A phenylalanine on an exposed strand sits in the middle of this site on the autoproteolytic subunit of translesion DNA polymerase V from Enterobacteriaceae. A 93-residue minibinder meets it with two helices and a short strand.

Target sequence: MATFSAFENPAQDFITSRIDLNELLAPNQNSIYYFKAAGECMIEGGISEGDLLVVDSSLNPEHGCIVIAVVEAEFIVRQLHLHPVVQLTPLNVKFKPIIIANEDTLDIFGVVTFIIKSAK

Starting binder: DEEVERLIRRLERRTSDRRMVRRLRALFRIAQRRLRGEPLDDEGRAEPLAAQRFRDDMFGFVLALLLNAAVASSDEEARALYERARDRYRRAL

The two are predicted to dock like this:
Amino acid sequence: MATFSAFENPAQDFITSRIDLNELLAPNQNSIYYFKAAGECMIEGGISEGDLLVVDSSLNPEHGCIVIAVVEAEFIVRQLHLHPVVQLTPLNVKFKPIIIANEDTLDIFGVVTFIIKSAK
Amino acid sequence: DEEVERLIRRLERRTSDRRMVRRLRALFRIAQRRLRGEPLDDEGRAEPLAAQRFRDDMFGFVLALLLNAAVASSDEEARALYERARDRYRRAL
Repeated sequence: MATFSAFENPAQDFITSRIDLNELLAPNQNSIYYFKAAGECMIEGGISEGDLLVVDSSLNPEHGCIVIAVVEAEFIVRQLHLHPVVQLTPLNVKFKPIIIANEDTLDIFGVVTFIIKSAK
Repeated sequence: DEEVERLIRRLERRTSDRRMVRRLRALFRIAQRRLRGEPLDDEGRAEPLAAQRFRDDMFGFVLALLLNAAVASSDEEARALYERARDRYRRAL
């Protein structure tokens, strides 16, 4: 009885061949998180209100990365600058950076690897 | 929460993985803020979506529970997820 479904599995495999966005966006799904951006502090970096951010928590953050950081128990999205001083920098001239005086208090949740926008 | 802080200090003594310790501390604090009902701040927020996959490893499971507590639609669900995360973390140590 179970053997009848085995003949259909190869054809089902061929029919279900599709682009898998998880393979493209999240090659290590154990470290990938999704965030919705709020506000306009990153607009000059191409991140608008409501954009979907693909975040990889396994990457080591480097200077210039767009990161999800934790500040005062809240997730924020900023560009990380490591020199000349450590700061979380908005990509909008209307907003001020957050200066990190002690690098041990810098809390990066993950690196934003993709920004996904609705075209509508 | 005094118990969570004690448990975090125990982890700090047992591992050199400082990024994991900071991430756990941060997520506990974010979930606690949700449970206190404190208003979120303004510009530049990133709102997580609920974790759809729970990791097999010991601390990945706790992280997913805390993330889901932070975004839970009801206070009752948020508290249940938070307590489950704390209890699992206690057992992991």

All structures and shifts in binding described here are computed, not measured. Each change is made to the binder, on the running best.

## Design 1

How would Ala46Val change the binder's engagement with the target? It is predicted to weaken engagement. Ala46, on the binder's strand, lies against target Phe35 and the central Phe75, sharing a backbone hydrogen bond with the latter. Valine yields no reliable bound structure, suggesting too little room for its branch.

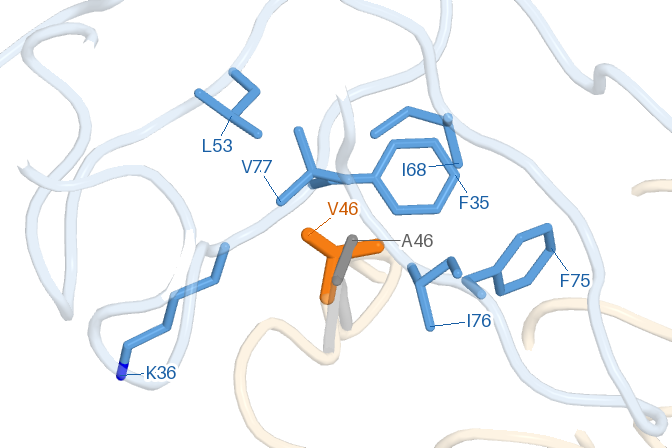
Ala46Val near target Phe35 and Phe75, with the old side chain gray, the new one orange and target residues blue. Here and below, any dashes link polar atoms that lie close in one sampled model; the description keeps to bonds found in a majority of the models.

## Design 2

Gain, loss or no change from Glu47Ala? Essentially no change is predicted. Either residue pairs its backbone with target Lys36, so this strand side chain seems to contribute little. Glu47 stays.

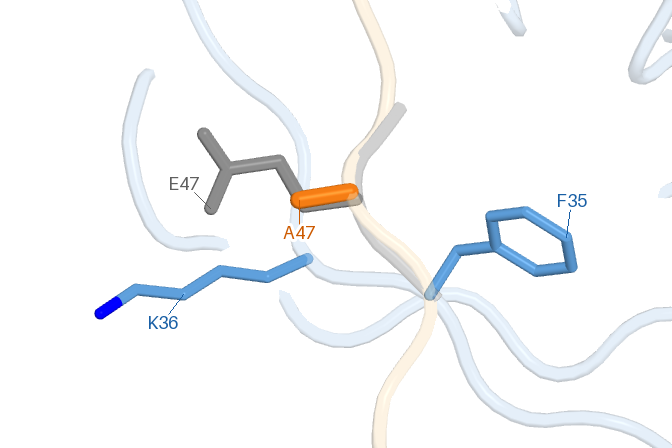
Glu47Ala beside target Phe35 and Lys36.

## Design 3

Ile30Val: keep or toss? Keep; predicted binding improves. On the second helix, isoleucine touches target Val70, Ala73 and Phe75, while valine touches only the last two. The smaller group may fit more comfortably, though the contacts alone do not explain the gain.

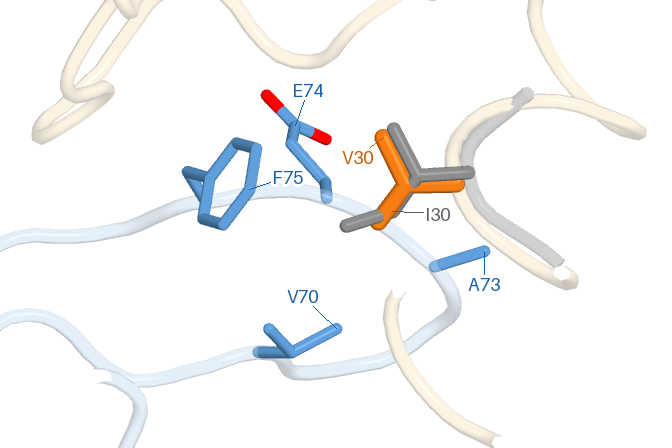
Ile30Val near target Val70, Ala73 and Phe75.

## Design 4

What is expected of Ala46Ile relative to the running best? Binding is likely to be greatly impaired. Alanine nestles among target Phe35, Ile68 and Phe75; with isoleucine, no dependable complex emerges. The bulk probably forces the paired strands apart.

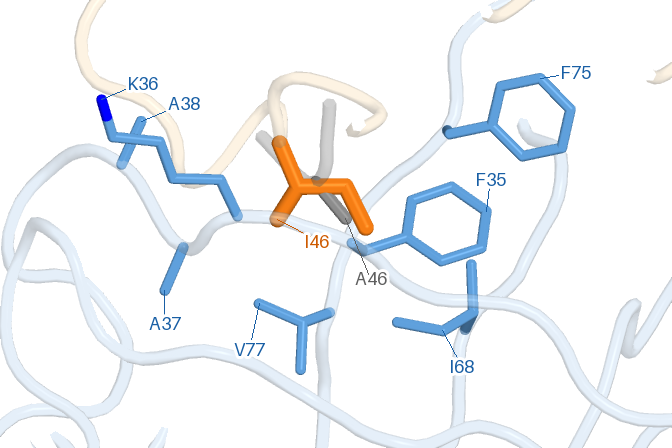
Ala46Ile among target Phe35, Ile68 and Phe75.

## Design 5

Would Val30Tyr/Asp42Tyr bind better or worse than the running best? Worse, by prediction. Loop residue Tyr42 reaches target Val71, Glu74, Ile76 and Ile98, where aspartate has no lasting contact. However, Tyr30 gives up target Ala73, and binder Leu67 leaves target Phe75. Either tyrosine could be responsible.

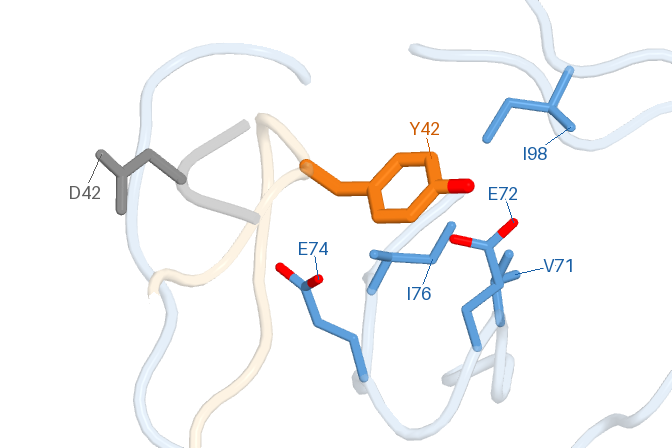
Asp42Tyr near target Val71, Glu74, Ile76 and Ile98, with the old binder overlaid on the new pose.

## Design 6

Is Asp41Gly predicted to bind more strongly? Yes, and it is carried forward. Aspartate in this loop only grazes target Glu74, whereas glycine hydrogen-bonds to it through the backbone. Removing a negative charge near a glutamate, or freeing the loop to turn, may help.

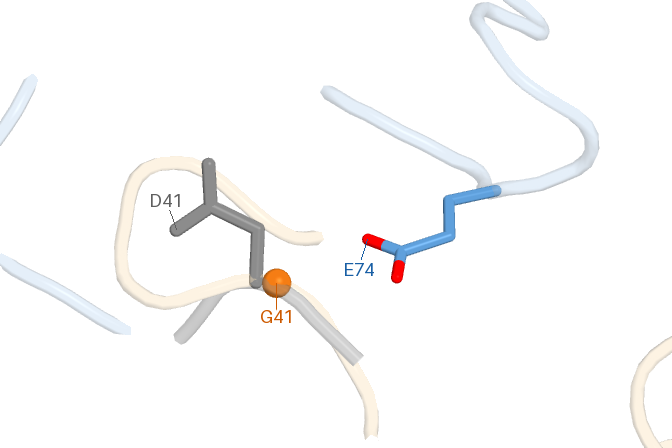
Asp41Gly beside target Glu74.

## Design 7

How would Arg45Gln alter engagement? Modelled engagement weakens. Glutamine keeps the strand's backbone bond to target Ala38, but its side chain leaves Ala38 for target Glu74. Binder Gly44 loses hydrogen bonds to target Ala38 and Arg78, which may outweigh the new contact.

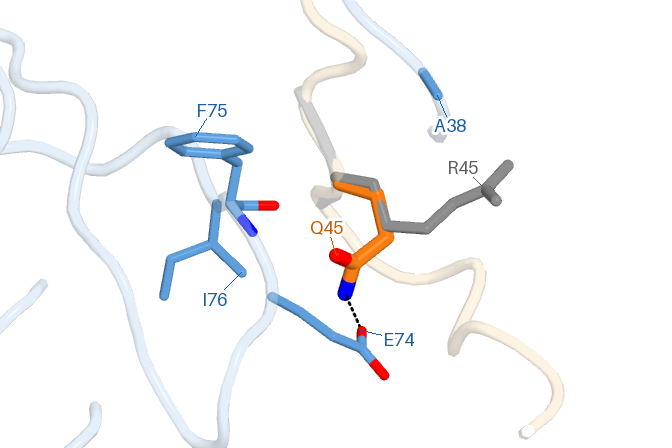
Arg45Gln near target Ala38 and Glu74.

## Design 8

Gain, loss or no change from Ala46Met/Glu47Tyr? A large predicted loss. The original residues pair with target Phe75 and Lys36, while the variant cannot be placed reliably. Crowding at binder position 46 would match earlier designs, but tyrosine's share is unknown.

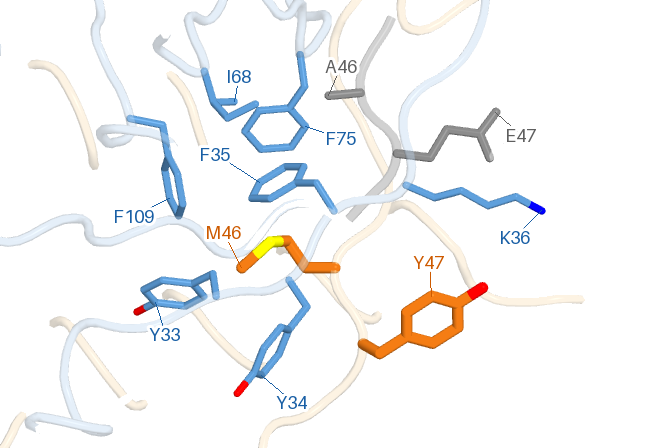
Ala46Met/Glu47Tyr overlaid on the earlier pose, near target Phe35, Lys36 and Phe75.

## Design 9

Arg19Ala/Ala46Pro: keep or toss? Toss; computed binding worsens. Ala19, on the second helix, loses arginine's hydrogen bonds to the backbone of target Ser57 and Leu59. Pro46 touches more of the target but lacks an amide hydrogen, and the backbone bond to target Phe75 disappears. Both losses plausibly matter.

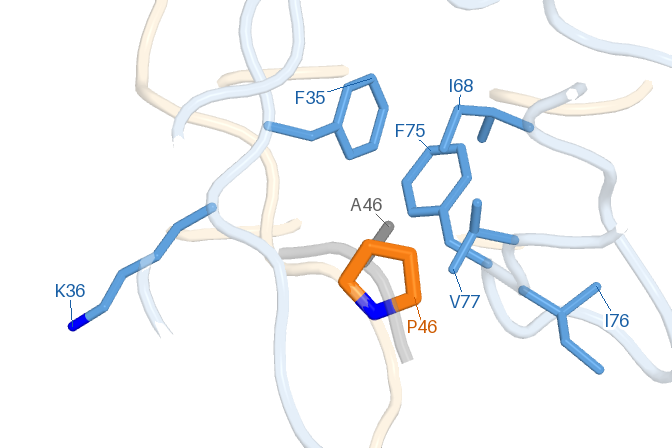
Ala46Pro among target Phe35, Ile68, Phe75 and Val77.

## Design 10

What is the expected outcome of Arg23Lys/Glu43Pro? Binding is likely improved, and both changes are kept. Lys23, on the second helix, retains the hydrogen bond to target Ser57 and adds one to the backbone of target Phe109. Pro43 stays against target Phe95 and pairs backbones with target Glu40, while binder Asp42 gains a salt bridge to target Arg78. Proline may steady the loop, though neither change is tested alone.

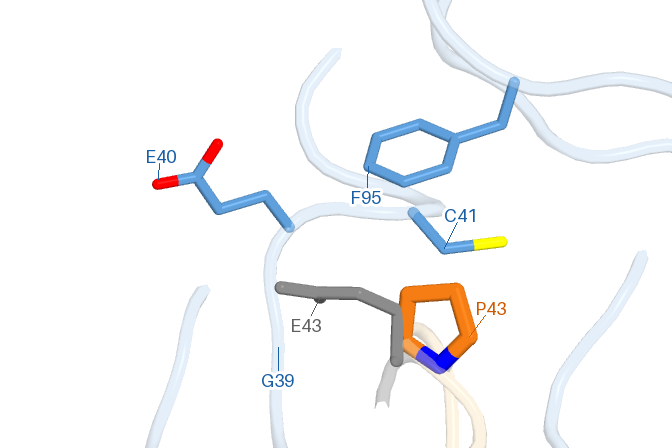
Glu43Pro near target Glu40, Cys41 and Phe95.

## Design 11

Would Leu49Val/Gly60Leu bind better or worse? Far worse, the prediction says. Leu49, just past the strand, pairs with and rests against target Tyr34; Gly60, on the third helix, has no persistent target contact. The variant gives no trustworthy complex, and this design cannot separate the two changes.

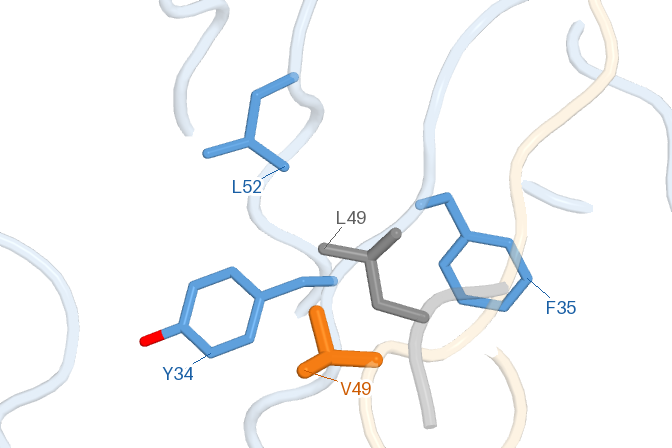
Leu49Val overlaid on the earlier pose, near target Tyr34, Phe35 and Leu52.

## Design 12

Is Ala51Leu/Phe61Gln predicted to bind more strongly? Yes, and both join the running best. Neither loop position 51 nor third-helix position 61 holds the target before or after. Binder Arg55, however, gains hydrogen bonds to the backbone of target Gln29 and Ile32 and settles against target Tyr33, suggesting an indirect effect on loop shape.

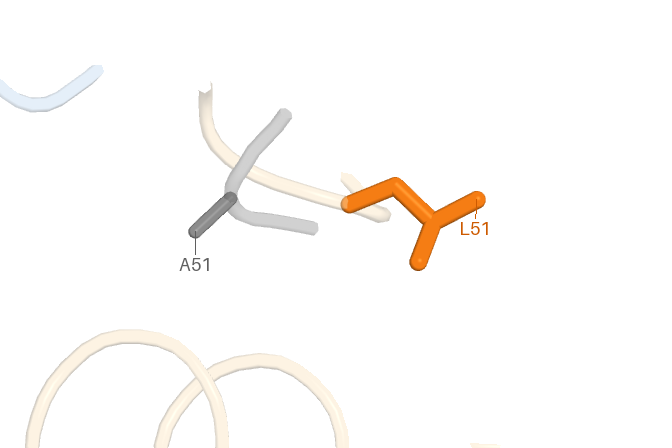
Ala51Leu, with no target residue close enough to draw.

## Design 13

How would Asp42Gln/Pro43Asp affect engagement? It is expected to weaken. Neutral Gln42 hydrogen-bonds to target Glu72 but forfeits the salt bridge to target Arg78. Asp43 loses proline's backbone bonds to target Glu40 and Cys41. Shifting the charge along the loop apparently does not compensate.

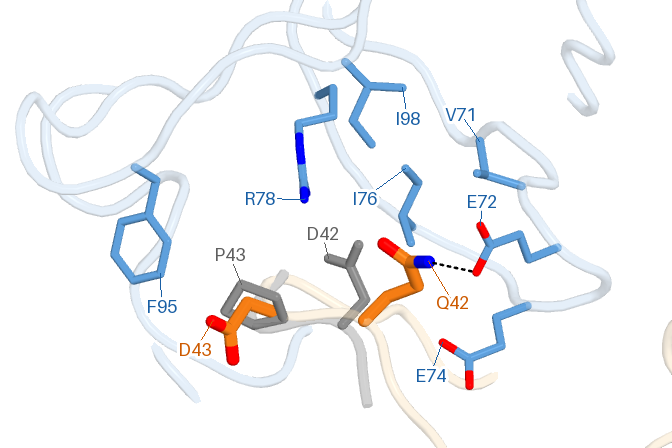
Asp42Gln/Pro43Asp near target Glu72, Arg78 and Phe95.

## Design 14

Gain, loss or no change from Gly60Leu? A large computed loss. Glycine just brushes target Tyr33, and leucine leaves no credible bound arrangement. There may be no space for it, against the target or within the binder. This change alone could account for design 11.

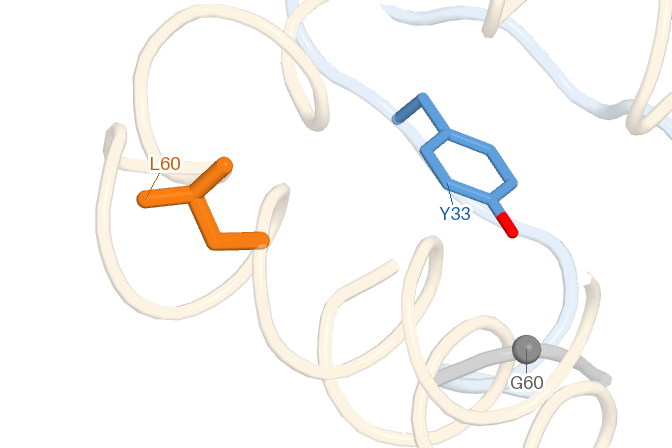
Gly60Leu overlaid on the earlier pose, beside target Tyr33.

## Design 15

Leu49Val: keep or toss? Toss; predicted binding worsens. Valine preserves the contacts with target Tyr34 but touches target Phe35 in place of Leu52, and binder Pro43 loses its backbone bonds to the target. Leucine's longer reach seems useful.

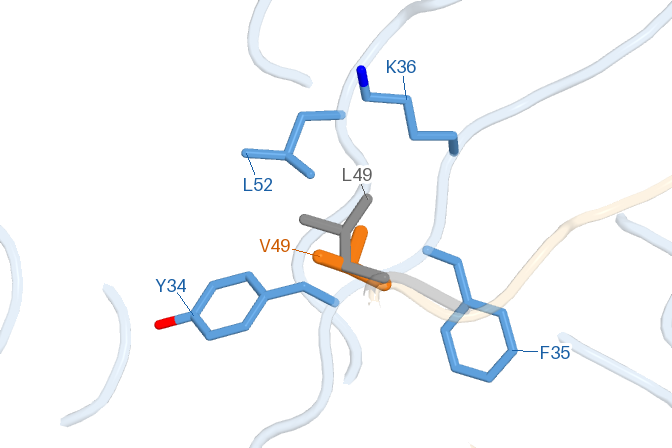
Leu49Val near target Tyr34, Phe35 and Leu52.

## Design 16

What is expected of Phe54Pro/Ala64Asp? Binding is likely comparable, and neither change is kept. Loop position 54 stays off the target, while Asp64 on the third helix only skims target Tyr33. Hydrogen bonds to target Gln29 and Ile32 pass from binder Arg55 to Arg53, perhaps an even trade.

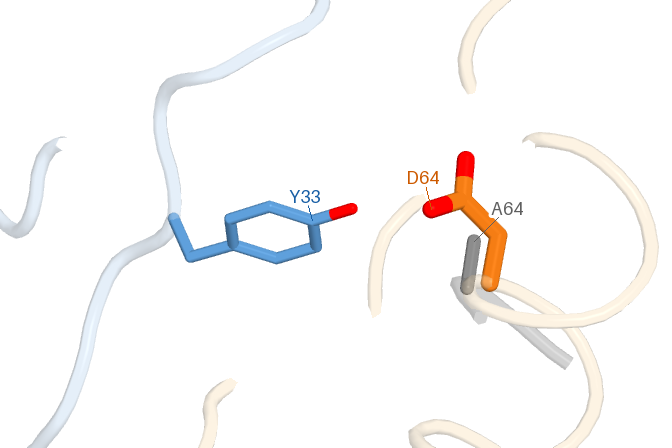
Ala64Asp beside target Tyr33.

## Design 17

Would Leu40Tyr/Arg53Lys bind better or worse? Much worse, as modelled. Both loop positions keep their contacts, 40 against target Glu74 and 53 faintly with target Gln29. Binder Arg55 loses its bonds to target Gln29 and Ile32, but the contacts do not fully explain so large a drop.

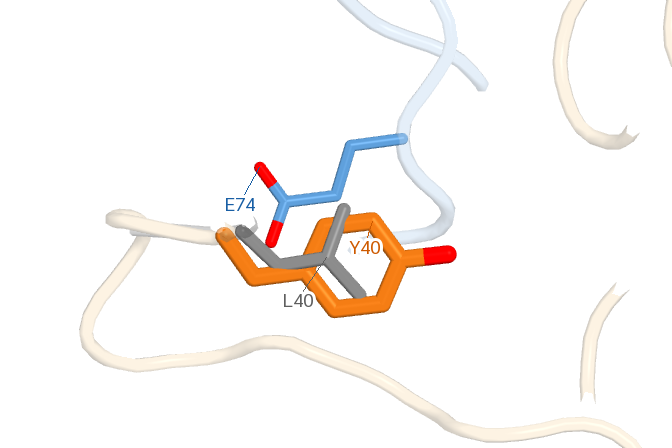
Leu40Tyr beside target Glu74.

## Design 18

Is Glu12Arg/Leu49Val predicted to bind more strongly? No, it appears weaker. Position 12, on the first helix, has no stable target contact either way. Val49 again misses target Leu52, and binder Asp42 loses its salt bridge to target Arg78. Given design 15, valine may suffice as the cause.

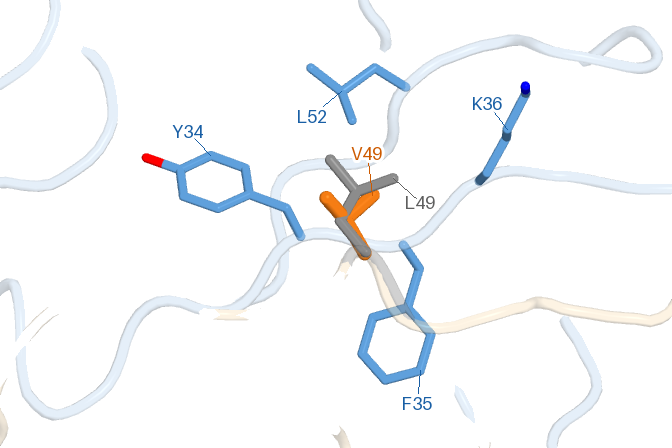
Leu49Val among target Tyr34, Phe35, Lys36 and Leu52.

## What the target wants

The best overall is design 12, which carries Arg23Lys/Ile30Val/Asp41Gly/Glu43Pro/Ala51Leu/Phe61Gln and is predicted to bind far better than the start.

Final binder: DEEVERLIRRLERRTSDRRMVRKLRALFRVAQRRLRGEPLGDPGRAEPLALQRFRDDMFGQVLALLLNAAVASSDEEARALYERARDRYRRAL

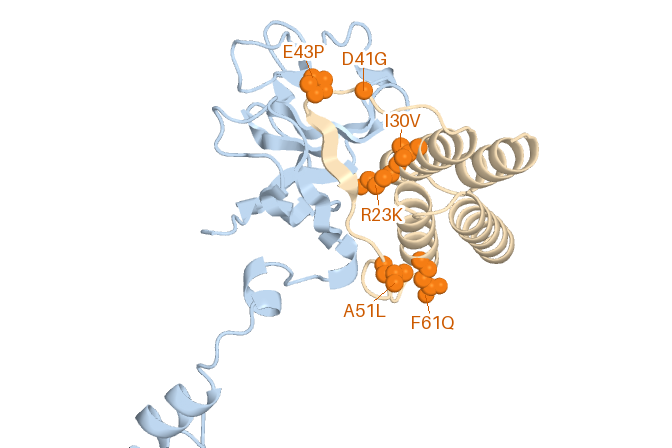
The final complex, with the target pale blue, the binder pale orange and side chains that differ from the start as orange spheres.

The predictions favor a binder whose residues 44 to 49 pair backbones with two target strands, Tyr34 to Ala38 and Phe75 to Val77. Within this stretch they prefer arginine at 45, a small alanine at 46 and leucine at 49, while 47 tolerates alanine. Nonpolar binder residues Leu27, Val30, Ala46, Pro48 and Leu67 surround target Phe75, with valine preferred to isoleucine at 30.

Around that core, the favored binder has Gly41 beside target Glu74, Asp42 paired with target Arg78, and Pro43 against target Phe95. Its Lys23 and Arg55 offer hydrogen bonds to the target's backbone. Of these, only Gly41 is tested alone. The predictions argue against anything larger than alanine at binder position 46, leucine in place of Gly60, and valine at 49, and they warn against trading backbone hydrogen bonds for extra side-chain contact.